Mutating a nanobody against a Chryseobacterium glyoxalase

Target sequence: MLNKTDLRENLSIPASDDTGPIEVFQNQILRPVLKLQNEIFLMLFQDYAGSKIPDFNSLTTDKKINFIEQSLRKDHALRNIFIGMTIGMFTADEMKTYIPDKNVFNKRIITMLTERLKSQMKLM

Starting nanobody sequence: QVQLQESGGGLVQAGGSLRLSCVASGRNSNFLYNVWFRQAPGKERKFVAAIIVTLTLYAESVKGRFTISRDNAKNTVHLQMNSLKPEDTAVYYCHSAKSLDSPDYWGKGTQVTVSS

This is the structural model for those sequences.
Amino acid sequence: MLNKTDLRENLSIPASDDTGPIEVFQNQILRPVLKLQNEIFLMLFQDYAGSKIPDFNSLTTDKKINFIEQSLRKDHALRNIFIGMTIGMFTADEMKTYIPDKNVFNKRIITMLTERLKSQMKLM
Amino acid sequence: QVQLQESGGGLVQAGGSLRLSCVASGRNSNFLYNVWFRQAPGKERKFVAAIIVTLTLYAESVKGRFTISRDNAKNTVHLQMNSLKPEDTAVYYCHSAKSLDSPDYWGKGTQVTVSS
Repeated sequence: MLNKTDLRENLSIPASDDTGPIEVFQNQILRPVLKLQNEIFLMLFQDYAGSKIPDFNSLTTDKKINFIEQSLRKDHALRNIFIGMTIGMFTADEMKTYIPDKNVFNKRIITMLTERLKSQMKLM
Repeated sequence: QVQLQESGGGLVQAGGSLRLSCVASGRNSNFLYNVWFRQAPGKERKFVAAIIVTLTLYAESVKGRFTISRDNAKNTVHLQMNSLKPEDTAVYYCHSAKSLDSPDYWGKGTQVTVSS
């Protein structure tokens, strides 16, 4: 039987980058989950961006980056969708970890997603 | 005031086992976040194993050989270290927090030395 963790790539992140419990969870759980979901995060964000800015892909990189930052800061519906797409891939034990500190983890998820989206726009 | 005290370190031959303990003292300390780190001389401190609420996580280099556990009744976290290798030689530190937004605490460390 396939576990959710079997879908995730082993990222081989150095143990020295795990400086505390949130960094351990970030590097061992969140990064692989966000990588697994990357394509559908991008597809959904592109659709969202197109609905707000018809020529989004024609914007300069700086304007794309600013829009990404503003959208994930201001649009709570978008944030909740992306958080749901992330935590929906958690195991039960990971969910038990998430629930007591949801607000801390949600902020970390959104920060990581924002940086992930921005970095992909910079590469374009 | 919370204090963490590691014990169980020592000298052991390669292939041997040790069991580290980290006891939290002071006021009631329901520590949900417990991490073992290790630091060899001249090296960066590295993650070894964690219990994060109920989730156990291990560094790749120790997976299958080390087991972390928590005894909430005794306010103690254990690290069972089996099949020890010379590269496991380090000072081992425990690190605990009640929540991600609360103060965290560090033990003073216990030396583990694995001879070949």

The target was a glyoxalase from Chryseobacterium, or possibly one domain of it. Its site combined a helical stretch from Pro21 to Ile29, the loop leading into it, and a second region from Asp93 to Phe105. The starting nanobody laid framework residues against the first loop, CDR2 against Phe25, Asp93, Glu94 and Thr97, and CDR3 against Ile22, Val104 and Phe105. Its CDR1 residue Tyr33 hydrogen-bonded to target Asp101.

All structures and binding outcomes here were computed predictions, not experimental measurements. Numbering runs sequentially along each chain, without an antibody scheme. Mutations always refer to the nanobody, and each trial was compared with the parent sequence, the best design up to that point.

Trial 1, Val53Ser, ranked better and became the parent sequence. Valine had rested on target Thr97, whereas serine only grazed target Lys96. Nearby, binder Thr54 gained a hydrogen bond to target Asp93 and binder Leu32 reached target Pro100, so the benefit may have come from the loops resettling.

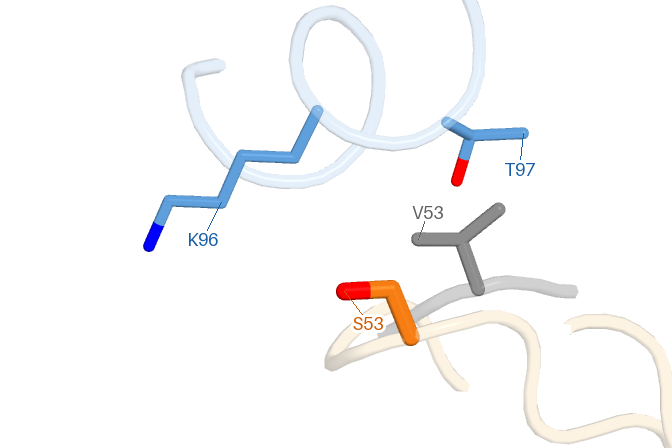
Val53Ser beside target Lys96 and Thr97, with the old side chain gray, the new one orange and the target's residues blue. Here and below, any dashes link polar atoms that lie close in one sampled model; the discussion ignores those that don't recur across predictions.

Trial 2, Leu32Phe, was disfavored by the calculation. Leucine had lain against target Pro100, but the larger, flatter ring found no lasting partner. The hydrogen bond from binder Thr54 to target Asp93 also disappeared, suggesting a disturbance beyond CDR1.

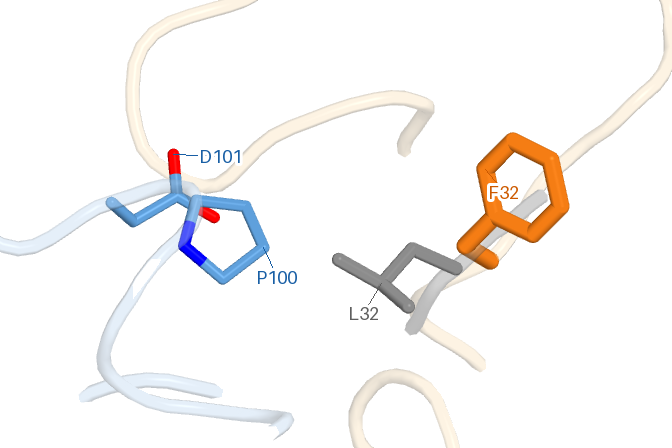
Leu32Phe with target Pro100 and Asp101.

In trial 3, Leu55Ile, predicted binding was sharply reduced. Leucine had fitted against target Phe25, Asp93 and Glu94, and the variant could not be placed with confidence. Isoleucine is the same size but branches at the beta carbon, next to the backbone, so shape probably mattered here as well as hydrophobicity.

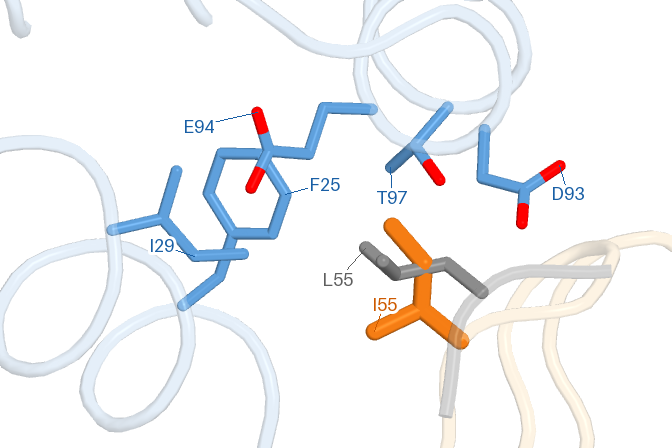
Leu55Ile with target Phe25, Ile29, Asp93, Glu94 and Thr97.

Trial 4, Tyr33Met + Ile52Thr + Ser53Ile, ranked far worse. In the parent sequence, Tyr33 had touched target Pro21 and hydrogen-bonded to target Asp101, Ile52 had engaged target Thr97, and Ser53 had brushed target Lys96. No reliable complex emerged, and the blame could not be divided among the mutations.

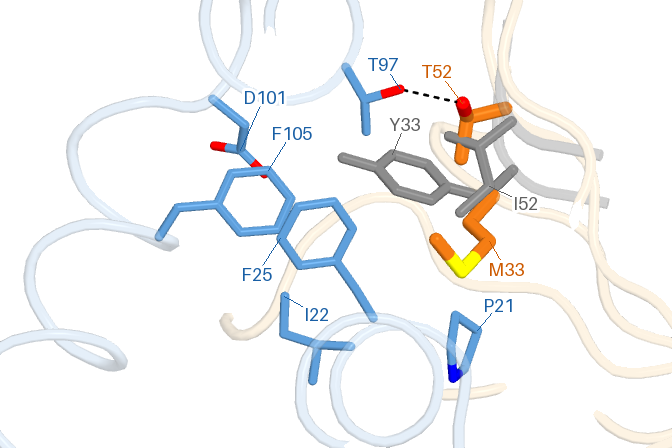
Tyr33Met and Ile52Thr with target Pro21, Thr97, Asp101 and Phe105.

With Ile52Leu in trial 5, the modelled interface improved. Leucine kept the packing and backbone hydrogen bond to target Thr97 and also reached target Pro21 and Phe25, while binder Val35 regained contact with that proline. Branching farther from the backbone probably let leucine bridge the two parts of the site. The parent sequence now carried Val53Ser + Ile52Leu.

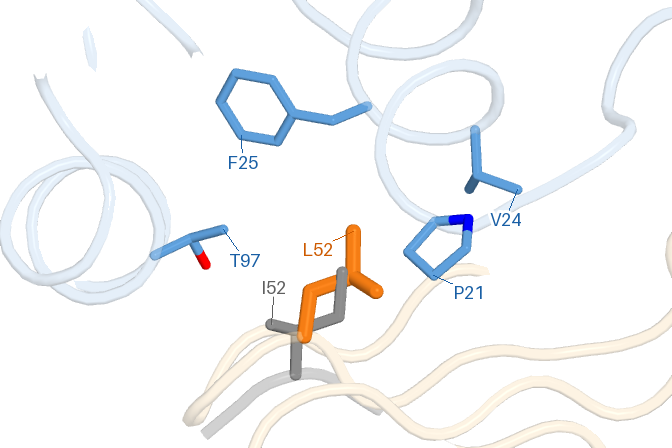
Ile52Leu with target Pro21, Val24, Phe25 and Thr97.

Trial 6, Tyr33Asn, ranked worse. The short amide replaced neither the ring's contact with target Pro21 nor the hydrogen bond to target Asp101, and binder Leu32 left target Pro100. In this background, nothing appeared to make up for those losses.

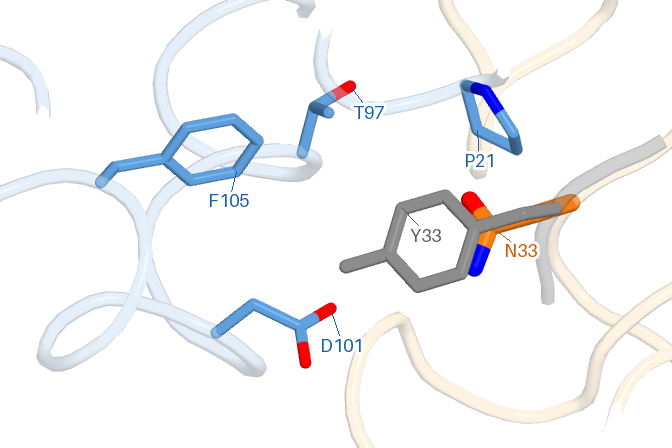
Tyr33Asn with target Pro21, Thr97, Asp101 and Phe105.

Trial 7, Leu32Asn + Tyr33His + Leu100Val, reduced predicted binding. Asn32 lost target Pro100, and His33 kept target Pro21 without bonding to target Asp101. Val100 still covered target Ile22, Val104 and Phe105 but lacked leucine's backbone hydrogen bond to that aspartate. Any of these losses could have contributed.

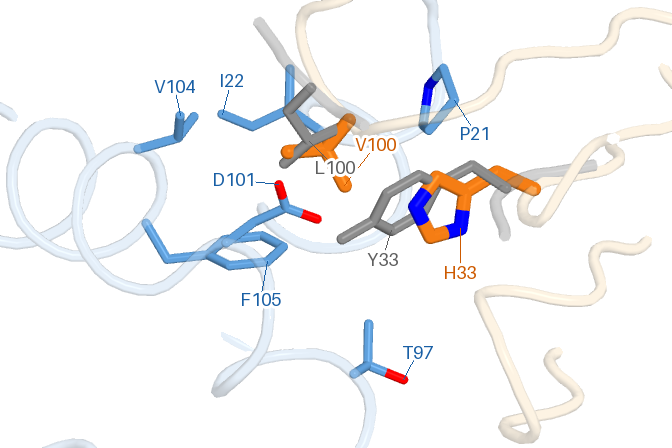
Leu100Val and Tyr33His with target Pro21, Ile22, Asp101, Val104 and Phe105.

Ala50Pro, in trial 8, was strongly disfavored. Alanine had made only glancing contact with target Val24, yet the variant had no dependable binding position. Proline restricts the backbone and removes an amide hydrogen, so it may have distorted the strand leading into CDR2.

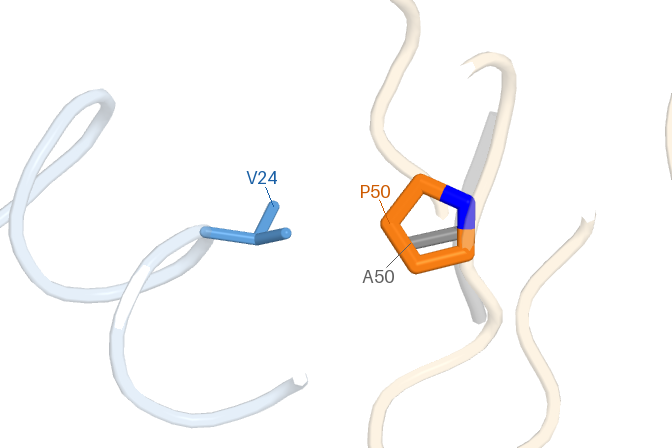
Ala50Pro beside target Val24.

In trial 9, Leu52Ala + Thr54Ile + Leu55Val, the modelled interface deteriorated severely, leaving no trustworthy pose. Both leucines that had met target Phe25 were shortened, and the threonine that had hydrogen-bonded to target Asp93 lost its hydroxyl. Each change was plausibly costly, but none was tested alone.

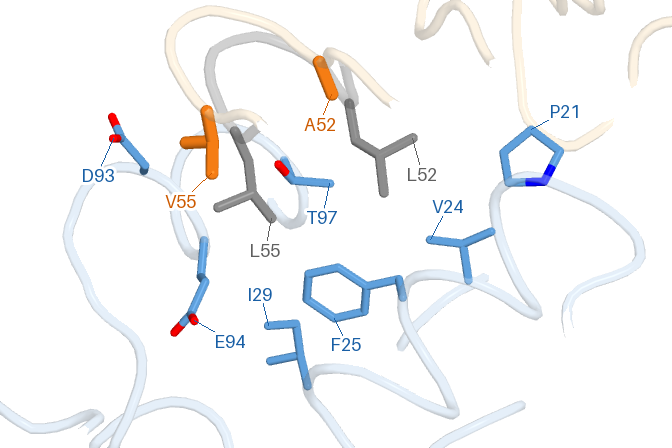
Leu55Val and Leu52Ala, laid onto the earlier design's pose, with target Pro21, Phe25, Asp93, Glu94 and Thr97.

Trial 10, Leu32Gly + Tyr33Asn + Leu52Val, ranked much worse. Gly32 gave up target Pro100, and Asn33 touched target Pro21 but no longer bonded to target Asp101. Val52 kept the proline and the backbone bond to target Thr97, while losing its packing against that threonine and target Phe25. This fitted a need for reach at position 52, although the CDR1 mutations clouded the comparison.

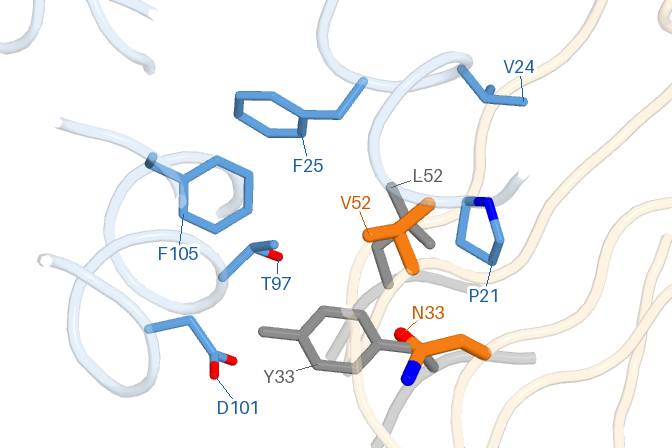
Leu52Val and Tyr33Asn with target Pro21, Phe25, Thr97 and Asp101.

Predicted binding fell in trial 11, Leu100Lys. Leucine had nestled among target Ile22, Asp101, Val104 and Phe105, with a backbone hydrogen bond to the aspartate. Lysine retained only the valine and formed no salt bridge, suggesting that a charged tip was a poor match for this largely nonpolar patch.

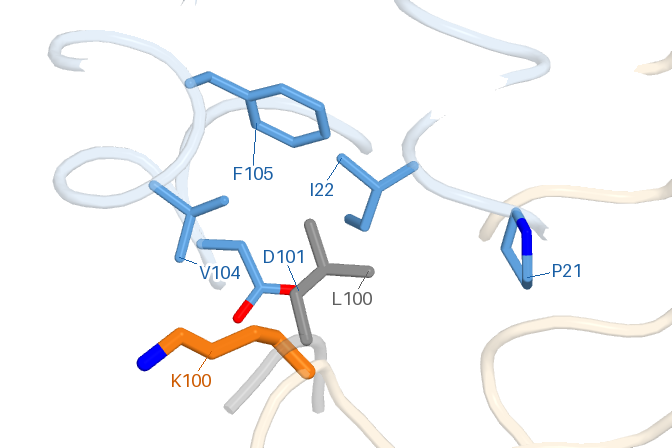
Leu100Lys with target Ile22, Asp101, Val104 and Phe105.

Trial 12, Leu100Glu, also ranked worse. Glutamate held on to target Ile22 and Val104 but lost target Phe105 and Asp101. Repulsion from that aspartate may have contributed, but since both charges fared poorly, lost hydrophobic packing was the simpler inference.

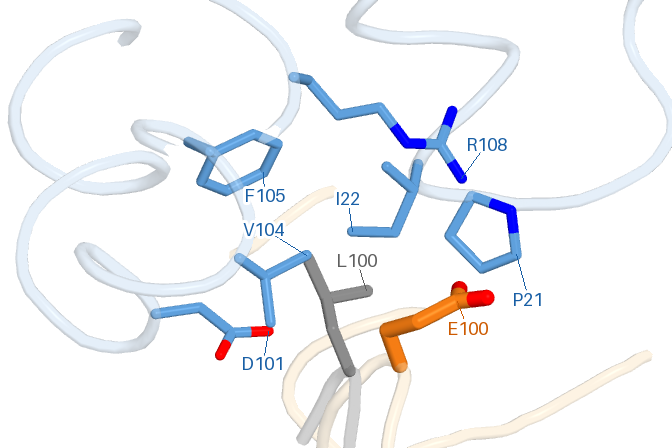
Leu100Glu with target Ile22, Asp101, Val104, Phe105 and Arg108.

Trial 13, Tyr33Trp + Leu52Ile + Asp101Ile, greatly reduced predicted binding. Trp33 kept the hydrogen bond to target Asp101 and reached target Phe105, while replacing the binder's own Asp101 removed a close pairing of negative charges. However, Ile52 lost target Pro21 and Phe25, and several framework contacts vanished. Reversing trial 5 probably explained some of the decline, but the other mutations' shares were unknown.

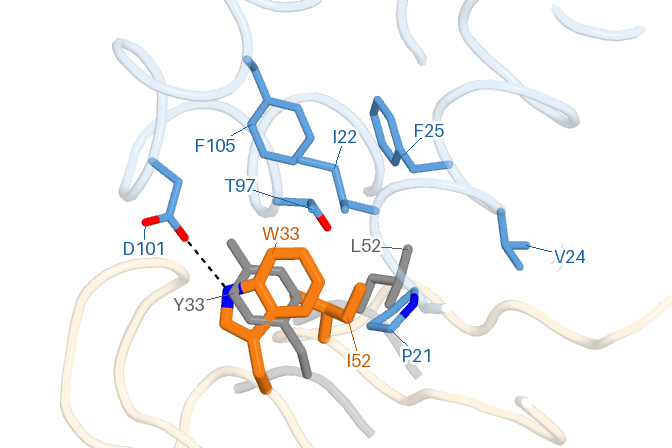
Tyr33Trp and Leu52Ile with target Pro21, Phe25, Thr97, Asp101 and Phe105.

After Leu32Asn + Tyr33His + Ser53Val in trial 14, predicted binding was essentially unchanged, and the parent sequence was kept. Asn32 lost target Pro100, His33 left target Pro21 but preserved the hydrogen bond to target Asp101, and Val53 leaned on target Lys96 where serine had met Thr97. Those CDR1 packing contacts therefore seemed dispensable in this combination.

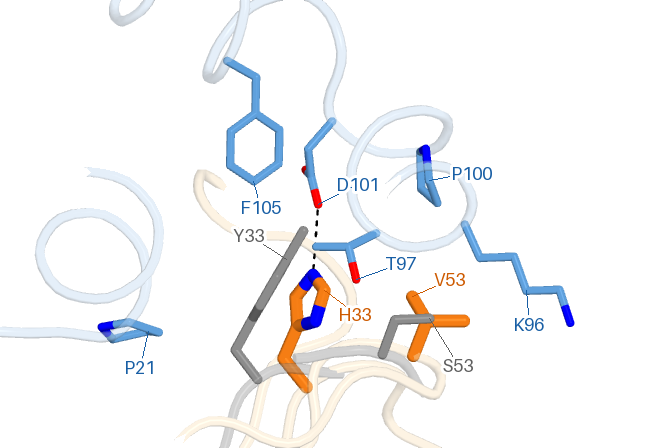
Tyr33His and Ser53Val with target Pro21, Lys96, Thr97 and Asp101.

The calculation disfavored trial 15, Leu100Val. Valine touched all of leucine's partners and added target Pro21, but the backbone hydrogen bond to target Asp101 was gone, and binder Leu52 stopped packing against target Thr97. The shorter side chain may have drawn the loop out of position. Touching more residues did not guarantee a better rank.

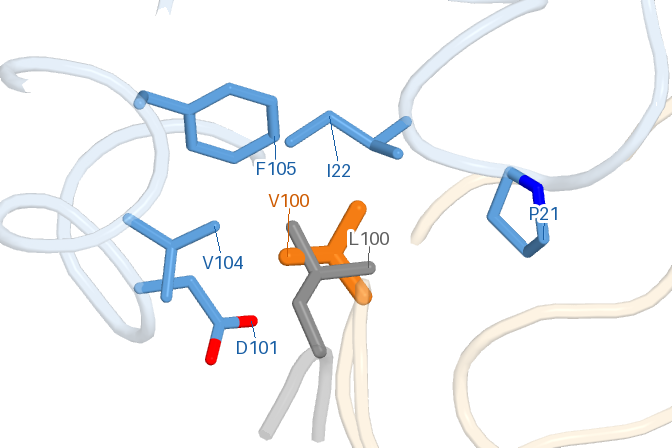
Leu100Val with target Pro21, Ile22, Asp101, Val104 and Phe105.

Trial 16, Leu57Val, ranked far worse. Both side chains contacted target Gln28, so the local contacts did not explain the size of the drop. Binder Leu32, Val35 and Glu44 lost target Pro100, Pro21 and Ser16, respectively, hinting that the whole nanobody had shifted.

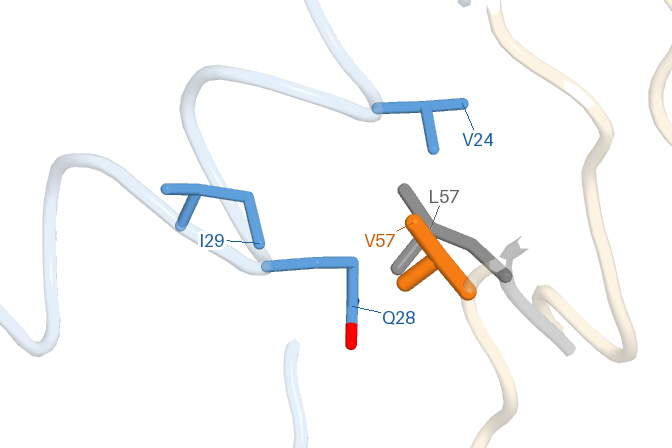
Leu57Val with target Val24, Gln28 and Ile29.

The modelled interface deteriorated markedly in trial 17, Ser99Glu. Serine had just skimmed target Asp101, whereas glutamate made no stable contact, and binder Leu32, Tyr33 and Val35 each lost a packing contact. An added negative charge near the target's aspartate may have pushed the loops away.

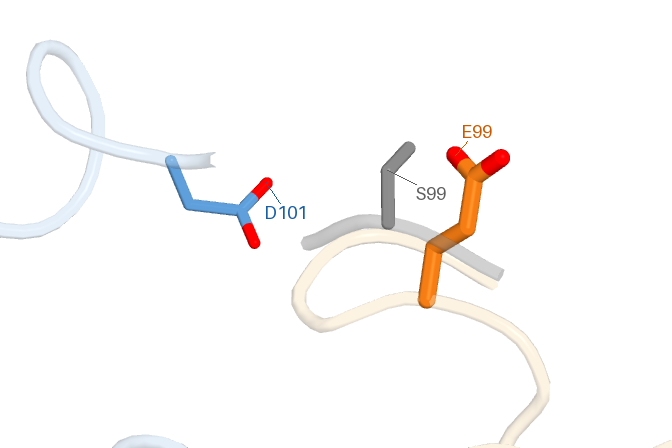
Ser99Glu beside target Asp101.

Trial 18, Tyr33Asn + Ser53Val + Asp104Gly, improved predicted binding and became the parent sequence. Asn33 left target Pro21 and only brushed target Asp101, Val53 moved onto target Lys96, and binder position 104 had no lasting contact before or after. Elsewhere, binder Phe47 gained target Gly20 and Pro21, and binder Leu55 gained target Thr97. Glycine may have helped by freeing CDR3 or removing a negative charge, but it was never tested alone. Since Tyr33Asn by itself had ranked worse, the credit belonged to the combination.

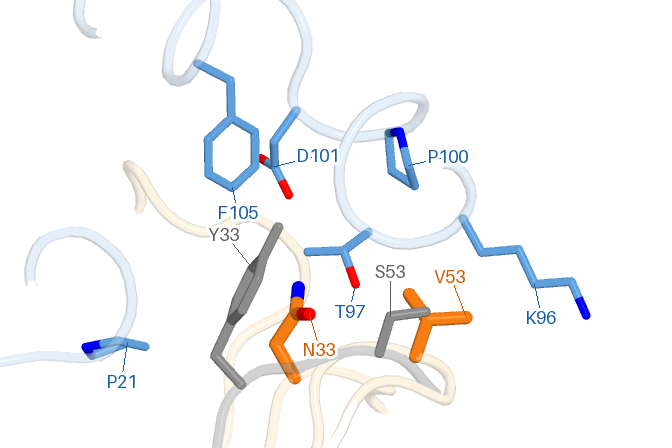
Tyr33Asn and Ser53Val with target Pro21, Lys96, Thr97 and Asp101.

That design was the best overall, ranking far above the start with a confidently predicted interface. Because position 53 had returned to valine, its net mutations were Tyr33Asn + Ile52Leu + Asp104Gly.

Final nanobody sequence: QVQLQESGGGLVQAGGSLRLSCVASGRNSNFLNNVWFRQAPGKERKFVAAILVTLTLYAESVKGRFTISRDNAKNTVHLQMNSLKPEDTAVYYCHSAKSLDSPGYWGKGTQVTVSS

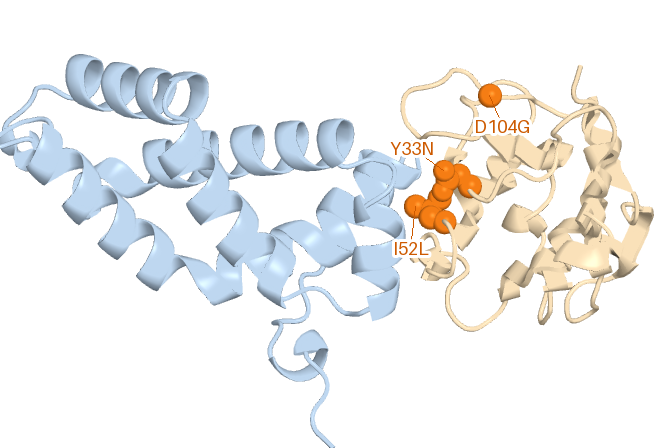
The whole final complex, with the target pale blue, the binder pale orange and the side chains that differ from the start as orange spheres.

For this target, the predictions favored leucines at the core of the interface. In the final model, binder Leu52 spanned target Pro21 and Thr97, Leu55 met target Phe25, Asp93, Glu94 and Thr97, Leu57 covered target Val24 and Phe25, and Leu100 lay against target Ile22 and Phe105. Binder Val35, Phe37 and Phe47 added nonpolar surface around target Gly20 and Pro21. Hydrogen bonds accompanied this packing, from binder Thr54 to target Asp93, and through backbone atoms between binder Leu52, Tyr58 and Leu100 and target Thr97, Gln28 and Asp101, respectively.

The calculations argued against shorter or beta-branched replacements for those leucines, either charge at binder position 100, glutamate at 99, proline at 50 and phenylalanine at 32. Preferences at binder positions 33 and 53 depended on the accompanying mutations, so those residues were best judged in combination.